Client: The target is a PepSY domain-containing protein from Pseudomonadota: MNIEAIKAAVDAGQTVHWVNTGYIVHKDSLGQYLITYRHGGSTIGLTDQSGTRLNGDEAEFYVVGANNDQS

The starting nanobody, numbered sequentially along its chain, is: EVQLVESGGGLVQPGGSLRLSCAASGSISSNVNKAWYRQAPGKGRELVAGIDSNGGTEYADSVKGRFTISRDNAKNTLYLQMNSLRPEDTAVYYCAFLDMNPEGNRLSAYWGQGTLVTVSS

Predicted complex (target, then binder):
Amino acid sequence: MNIEAIKAAVDAGQTVHWVNTGYIVHKDSLGQYLITYRHGGSTIGLTDQSGTRLNGDEAEFYVVGANNDQS
Amino acid sequence: EVQLVESGGGLVQPGGSLRLSCAASGSISSNVNKAWYRQAPGKGRELVAGIDSNGGTEYADSVKGRFTISRDNAKNTLYLQMNSLRPEDTAVYYCAFLDMNPEGNRLSAYWGQGTLVTVSS
């Protein structure tokens, strides 16, 4: 997923992960997109300061429930 | 680049024990979350146990009290002691070194190839 797709999914209330379900992309009360490790609480920005470079590999981000289980 | 190699998997009877090892080679940062994950056929990868850079541990509810994560930082080796094994513990087990560096604003995931654990009578 690219930056725009990740942000749109989060804004729509969808859950986005990096690598596995332990890492969660979310938006804070200040409107910043962040990635948090759910068990350790460590947090990093989704992008660099300019907003143009994703801080992880695009291929490693995914949306939960996008695969096949929609009813 | 970091390379991870798991070992210690195999076939074991219910109620048995196994100890998994994960040897890391290459250069790693001091701020790395280390974890064991597992994936059963047709299922997603799930966290089994984690140990943070400060030595804090966490466990999935399904393994709590049965599995113990530990590490040897001098050898860059991660361990998982698995006791009282059940058929539902059958999966490929992966070690992961997950570098979440706030200073560098970087996410780097290093995964092993996996070791199969089969719990069957």

Consultant: Every complex discussed here is a model, so the binding outcomes are predictions rather than measurements.

Client: Does the nanobody's N105E variant lose predicted affinity for the target?

Consultant: Yes, a great deal, compared with the starting design, our first reference. N105, in CDR3, hydrogen-bonds through its backbone to the target's N55. Glutamate could in principle keep that bond, yet the variant has no reliable docking position, so the contacts don't explain the loss.

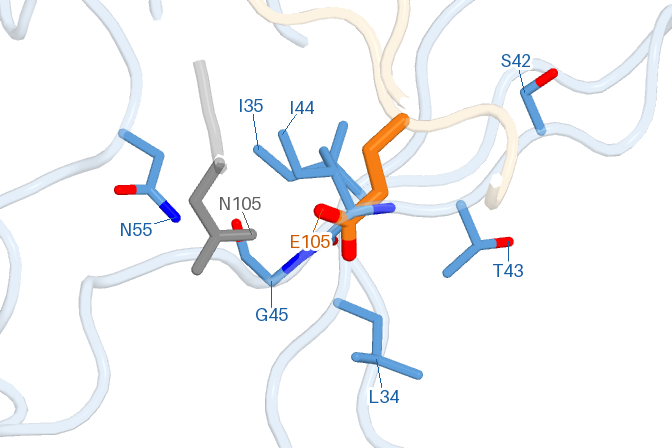
N105E near the target's I44, G45 and N55, with the old side chain gray, the new one orange and target residues blue. Only one of the repeated predictions is pictured each time, with dashes for its possible hydrogen bonds; some don't hold up in repeat predictions, and the text doesn't count them.

Client: Is N105L expected to bind worse?

Consultant: Yes, far worse. Leucine replaces a polar amide with hydrocarbon, and the model cannot place the nanobody with confidence. Since an uncharged replacement also suffers, charge alone seems an unlikely explanation at this position.

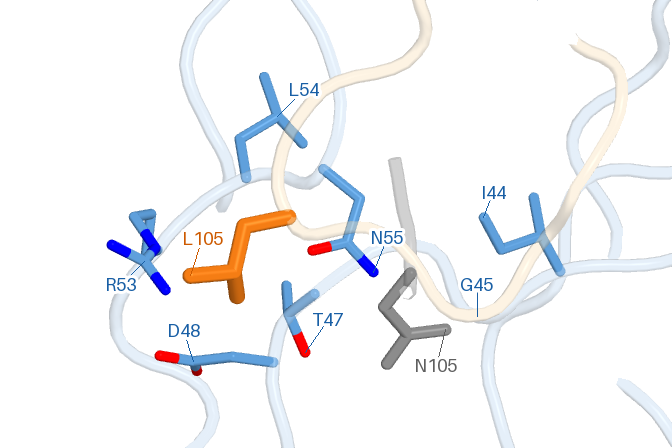
N105L beside the target's I44, G45 and N55.

Client: In what direction, if any, would N105T move predicted binding?

Consultant: Sharply downward. Threonine is small and polar but branches near the backbone, and the docking is again uncertain. Asparagine may support a local loop shape that presents the backbone to the target's N55.

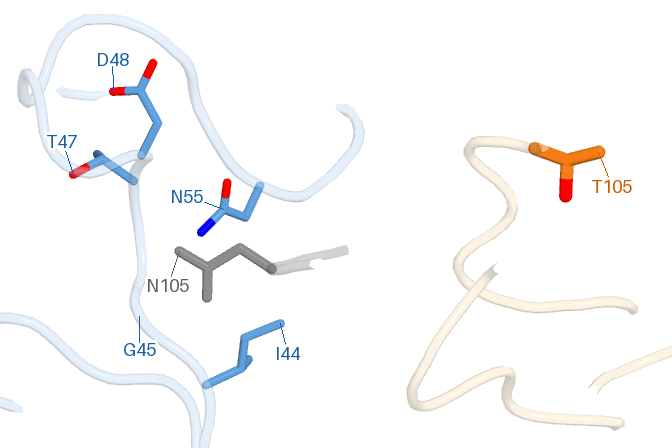
N105T with the target's I44, G45 and N55.

Client: Say whether N33L+S108D raises modeled binding.

Consultant: It doesn't; it lowers it greatly. In the reference, N33 of CDR1 rests against the target's Y37, while S108 of CDR3 only grazes its W18. One mutation removes a polar group, the other adds a charge, and either could account for the unsettled complex.

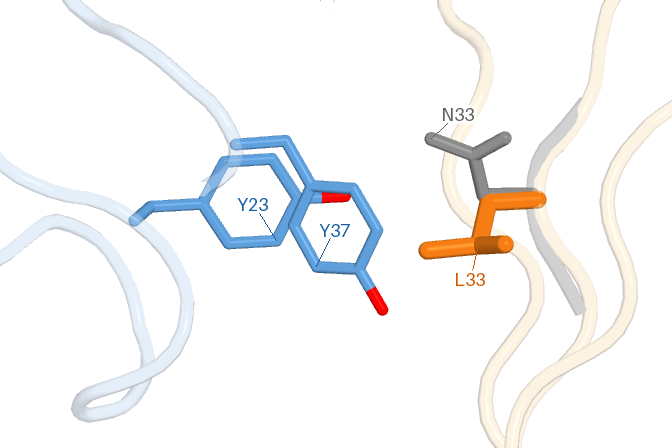
N33L near the target's Y23 and Y37.

Client: Describe the predicted binding consequence of L98Q.

Consultant: Decline. L98, in CDR3, lies against the target's Y23, and with glutamine no dependable arrangement emerges. A polar amide probably covers that aromatic ring less well than leucine does.

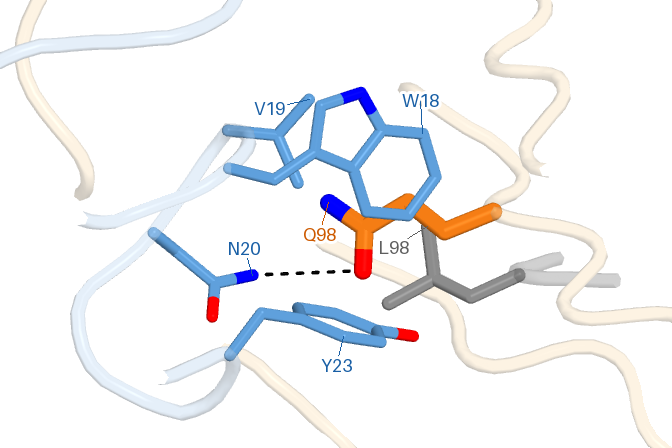
L98Q among the target's W18, V19 and Y23.

Client: Does A109Q lose affinity in the model?

Consultant: Yes, heavily. The small A109 of CDR3 sits against the target's W18. Glutamine is longer and more polar and may not fit there, though the variant's placement is too uncertain to show a clash.

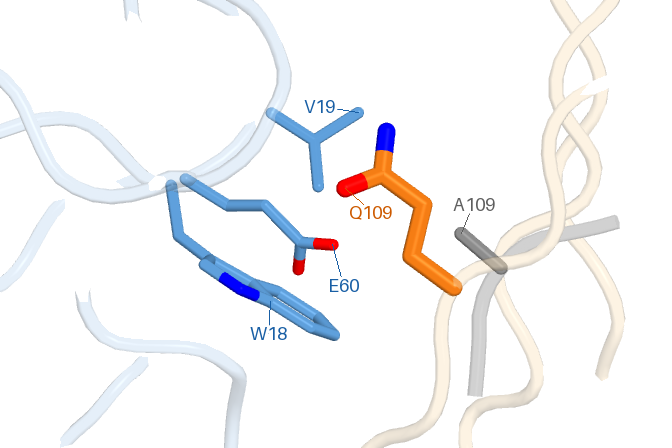
A109Q beside the target's W18, V19 and E60.

Client: Is E58L+L107I predicted to bind worse?

Consultant: Yes, much worse, with no trustworthy docking. E58, in CDR2, merely brushes the target's H39. L107, in CDR3, nestles among the target's W18, I35, I44 and N55, and forms a backbone-to-backbone hydrogen bond with N55. Isoleucine's different branching could disturb that fit, but the two mutations aren't separated.

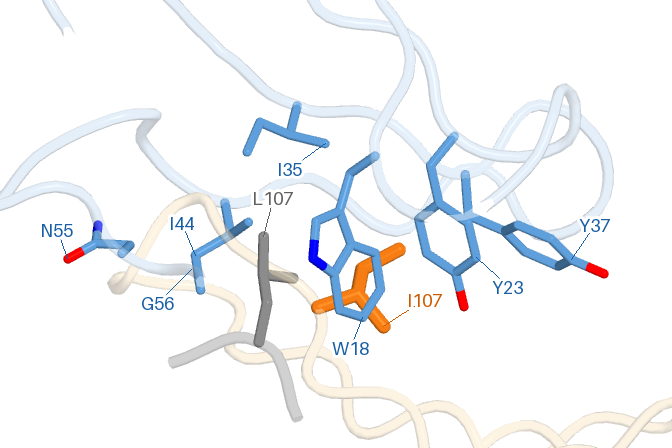
L107I among the target's W18, I35, I44 and N55.

Client: Which way, if any, would S108Y move computed binding?

Consultant: Steeply downward. Serine has only a marginal contact with the target's W18, and tyrosine yields no well-defined complex. A bulky ring might disrupt the loop next to the nanobody's L107, but the contacts leave the cause open.

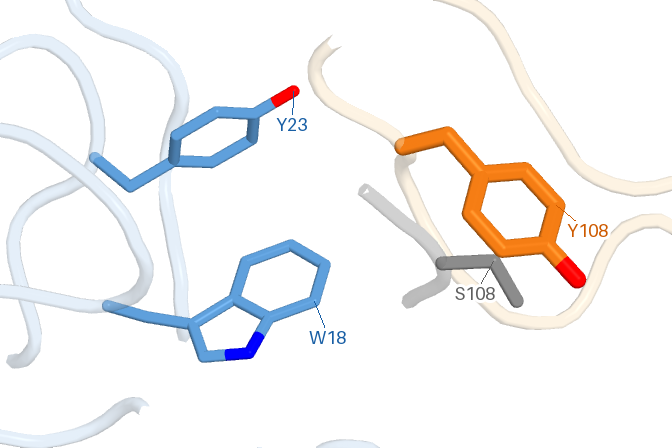
S108Y near the target's W18 and Y23.

Client: Say whether N101F+N105M raises predicted binding.

Consultant: It doesn't; it lowers it substantially. In CDR3, N101 skims the target's I44 and N105 makes the backbone bond to its N55. With two larger hydrophobic residues, the nanobody has no clear placement. The earlier substitutions make position 105 a suspect, without clearing N101F.

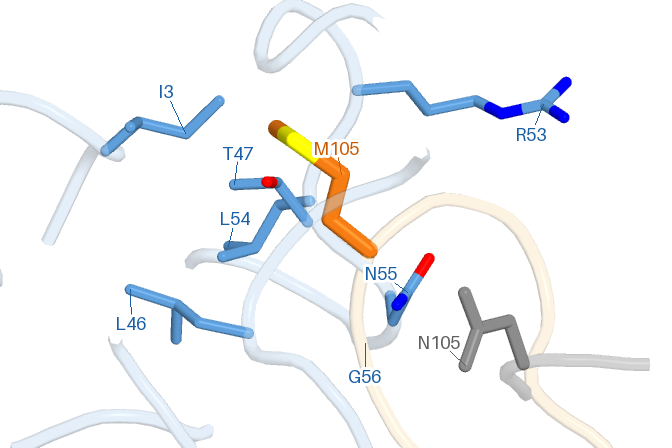
N105M near the target's R53, L54 and N55.

Client: What is the predicted consequence of L98F?

Consultant: Improvement. Leucine lay against the target's Y23, whereas phenylalanine reaches W18, V19 and Y23, a broad ring plausibly suiting this aromatic, hydrophobic patch. Elsewhere, the nanobody's N31 gains a hydrogen bond to the target's S42, while its A109 and W111 lose their packing against the target's W18 and V19, respectively. This variant becomes the reference.

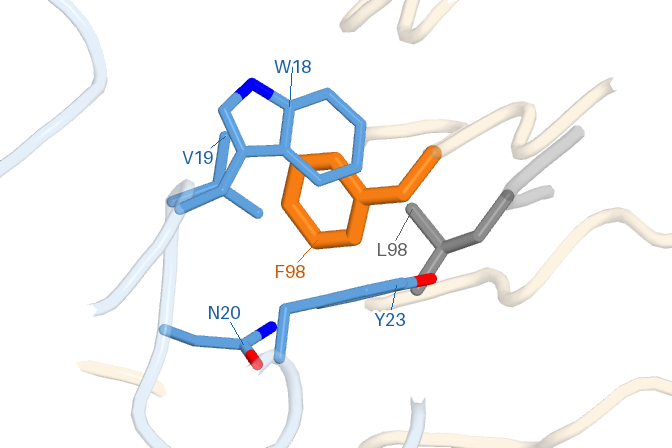
L98F among the target's W18, V19 and Y23.

Client: Does N33G+D52E lose predicted affinity?

Consultant: Yes, it does. In the new reference, N33 hydrogen-bonds to the target's Y23, and both N33 and CDR2's D52 lean on its Y37. Glycine removes one side chain and glutamate lengthens the other. The docking becomes doubtful, and either mutation could be responsible.

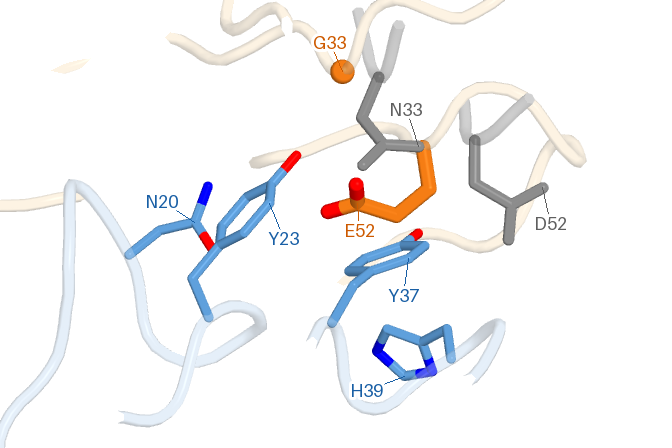
N33G+D52E near the target's Y23, Y37 and H39.

Client: Is D99K expected to bind worse?

Consultant: Yes, far worse, and without a settled position on the target. D99 makes only glancing contact with the target's W18, which explains little. Reversing its charge may upset the shape of CDR3.

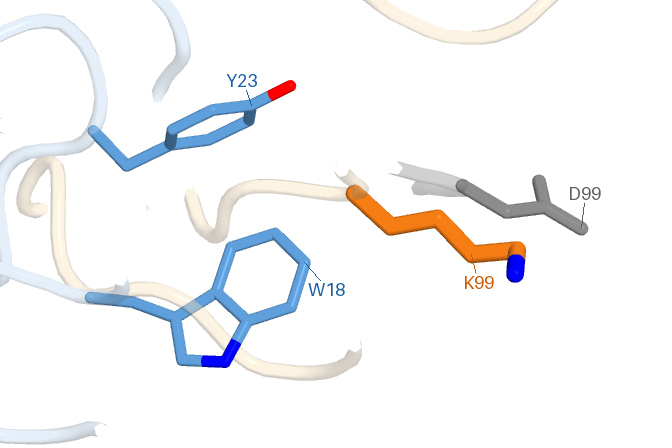
D99K near the target's W18 and Y23.

Client: In what direction, if any, would F98G move modeled binding?

Consultant: Strongly downward. Glycine removes the whole ring that covers the target's W18, V19 and Y23, and it makes the backbone more flexible. No convincing complex remains, consistent with this patch needing hydrophobic bulk.

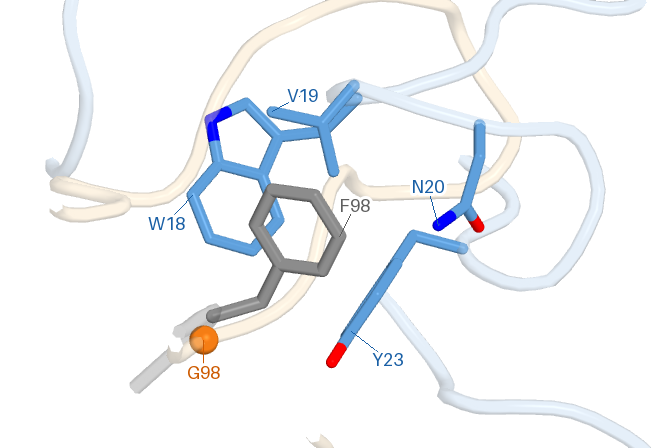
F98G beside the target's W18, V19 and Y23.

Client: Say whether F98I+G104P raises predicted binding.

Consultant: It doesn't; it drops a long way, and the docking is unreliable. Isoleucine lacks the flat ring that spans the target's W18, V19 and Y23. G104 has no consistent target contact, but proline would restrict the CDR3 backbone. Either change could be at fault.

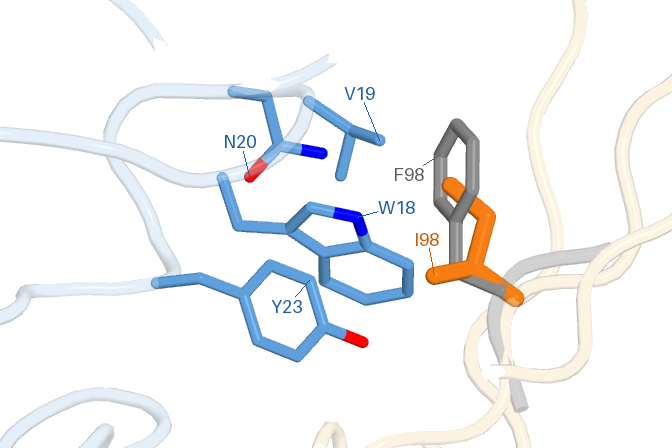
F98I beside the target's W18, V19 and Y23.

Client: Give me a verdict on the predicted effect of L107Y.

Consultant: Decline, and a large one. Leucine fits among the target's W18, I35, I44 and N55, while tyrosine leaves the placement unresolved. That site probably cannot accommodate a larger ring tipped with a hydroxyl.

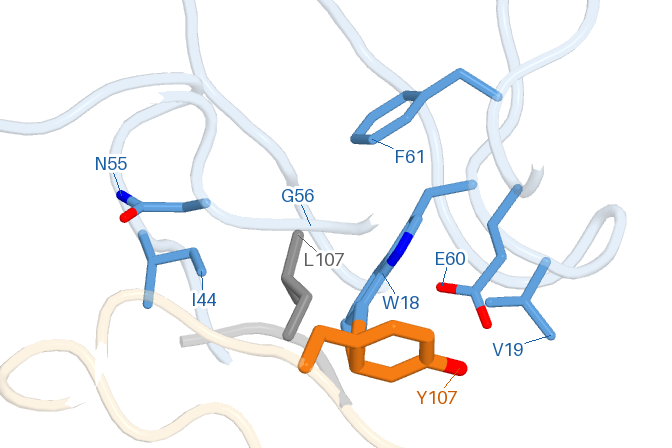
L107Y near the target's W18, I44, N55 and F61.

Client: Does L107T+S108G lose computed affinity?

Consultant: Yes, a lot, and no stable picture of the complex emerges. Threonine offers less hydrophobic surface to the target's W18, I35 and I44. Glycine removes the serine that grazes W18 and may loosen the loop. Their shares of the loss are unknown.

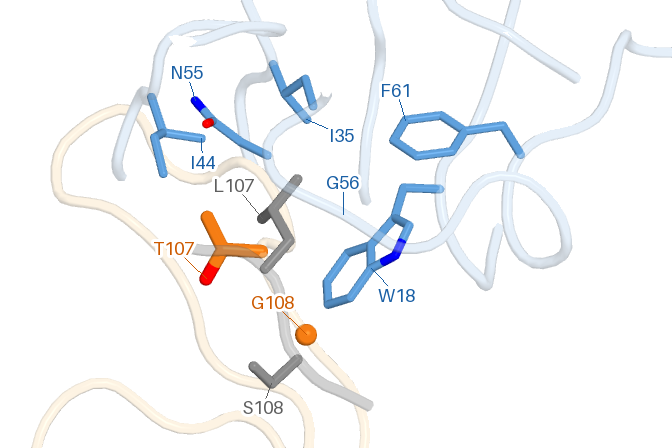
L107T+S108G near the target's W18, I35, I44 and N55.

Client: Is L107P predicted to bind worse?

Consultant: Yes, far worse, with its position on the target in doubt. Proline lacks both leucine's reach and a backbone NH, so it could compromise the packing as well as the backbone pairing with the target's N55.

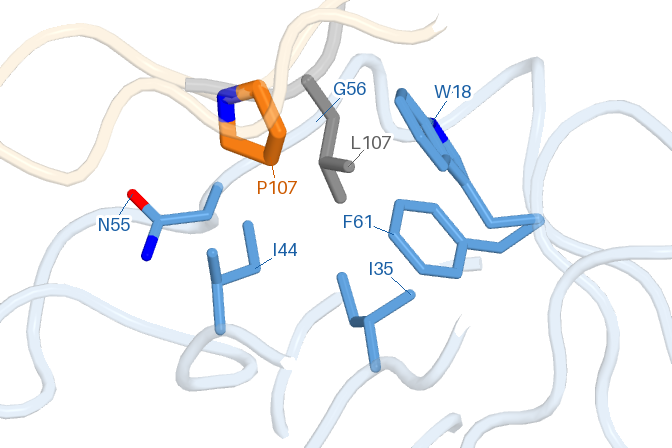
L107P among the target's W18, I35, I44 and N55.

Client: Which way, if any, would P102L move predicted binding?

Consultant: Sharply upward. P102, in CDR3, lightly touches the target's T43 and I44, and leucine adds only a faint contact with S42. That hardly explains so large a gain. Removing proline's constraint may let the loop settle better along this target strand. The variant, carrying L98F+P102L, is now the reference.

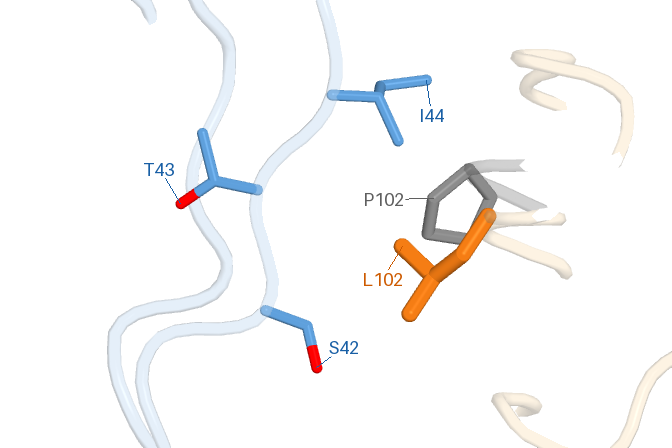
P102L beside the target's S42, T43 and I44.

Client: Say whether G104I+N105E raises modeled binding.

Consultant: It does, and this variant becomes the reference. Isoleucine at 104, like glycine before it, has no persistent target contact. E105 keeps the backbone bond to the target's N55, while adding packing against I44 and a hydrogen bond to the backbone of G45.

N105E alone was strongly unfavorable in the starting design, so context appears to matter. I104, or the earlier L98F and P102L, may help position the glutamate. Neither new mutation can take the credit by itself.

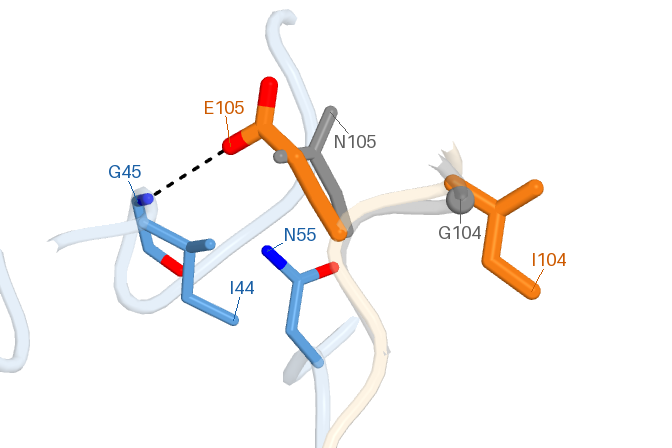
G104I+N105E beside the target's I44, G45 and N55.

Client: Which design is best overall?

Consultant: The one carrying L98F+P102L+G104I+N105E, which has a confidently modeled interface and is predicted to bind far better than the start: EVQLVESGGGLVQPGGSLRLSCAASGSISSNVNKAWYRQAPGKGRELVAGIDSNGGTEYADSVKGRFTISRDNAKNTLYLQMNSLRPEDTAVYYCAFFDMNLEIERLSAYWGQGTLVTVSS

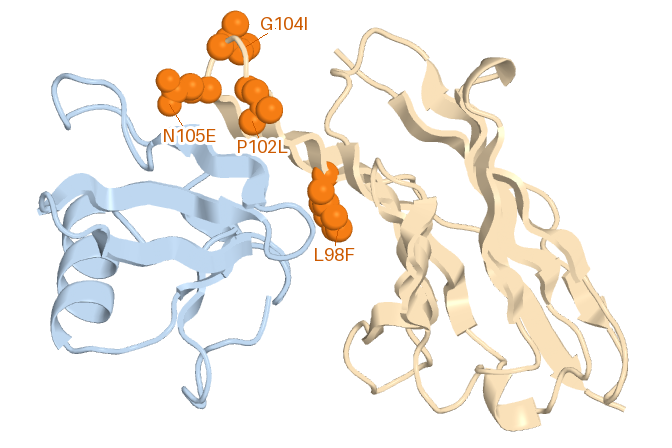
The whole final complex, with the target pale blue, the nanobody pale orange and the side chains that differ from the start as orange spheres.

Client: What does this target want from a binder?

Consultant: The predictions favor hydrophobic coverage by CDR3, supported by backbone hydrogen bonds. Position 98 does best with phenylalanine over the target's W18, V19 and Y23. Position 107 favors leucine, which packs among the target's W18, I35, I44, N55 and G56 and pairs with the backbone of N55. M100, never varied, spans the target's Y23, I35, S42 and I44.

Around that core, the models favor keeping the nanobody's N33 and D52 against the target's Y37, with N33 also bonding to Y23. They prefer leucine to proline at 102, and favor glutamate at 105 in the company of I104 and the other retained mutations. The nanobody's R106 packs against the target's R53 and N55, although it brings two positive charges close together and no replacement was tried.

The predictions argue against a tiny or polar residue at 98, tyrosine or proline at 107, lysine at 99, tyrosine at 108, glutamine at 109, and changing 105 alone in the starting loop. Even positions with little target contact can matter greatly, probably through the shape of CDR3.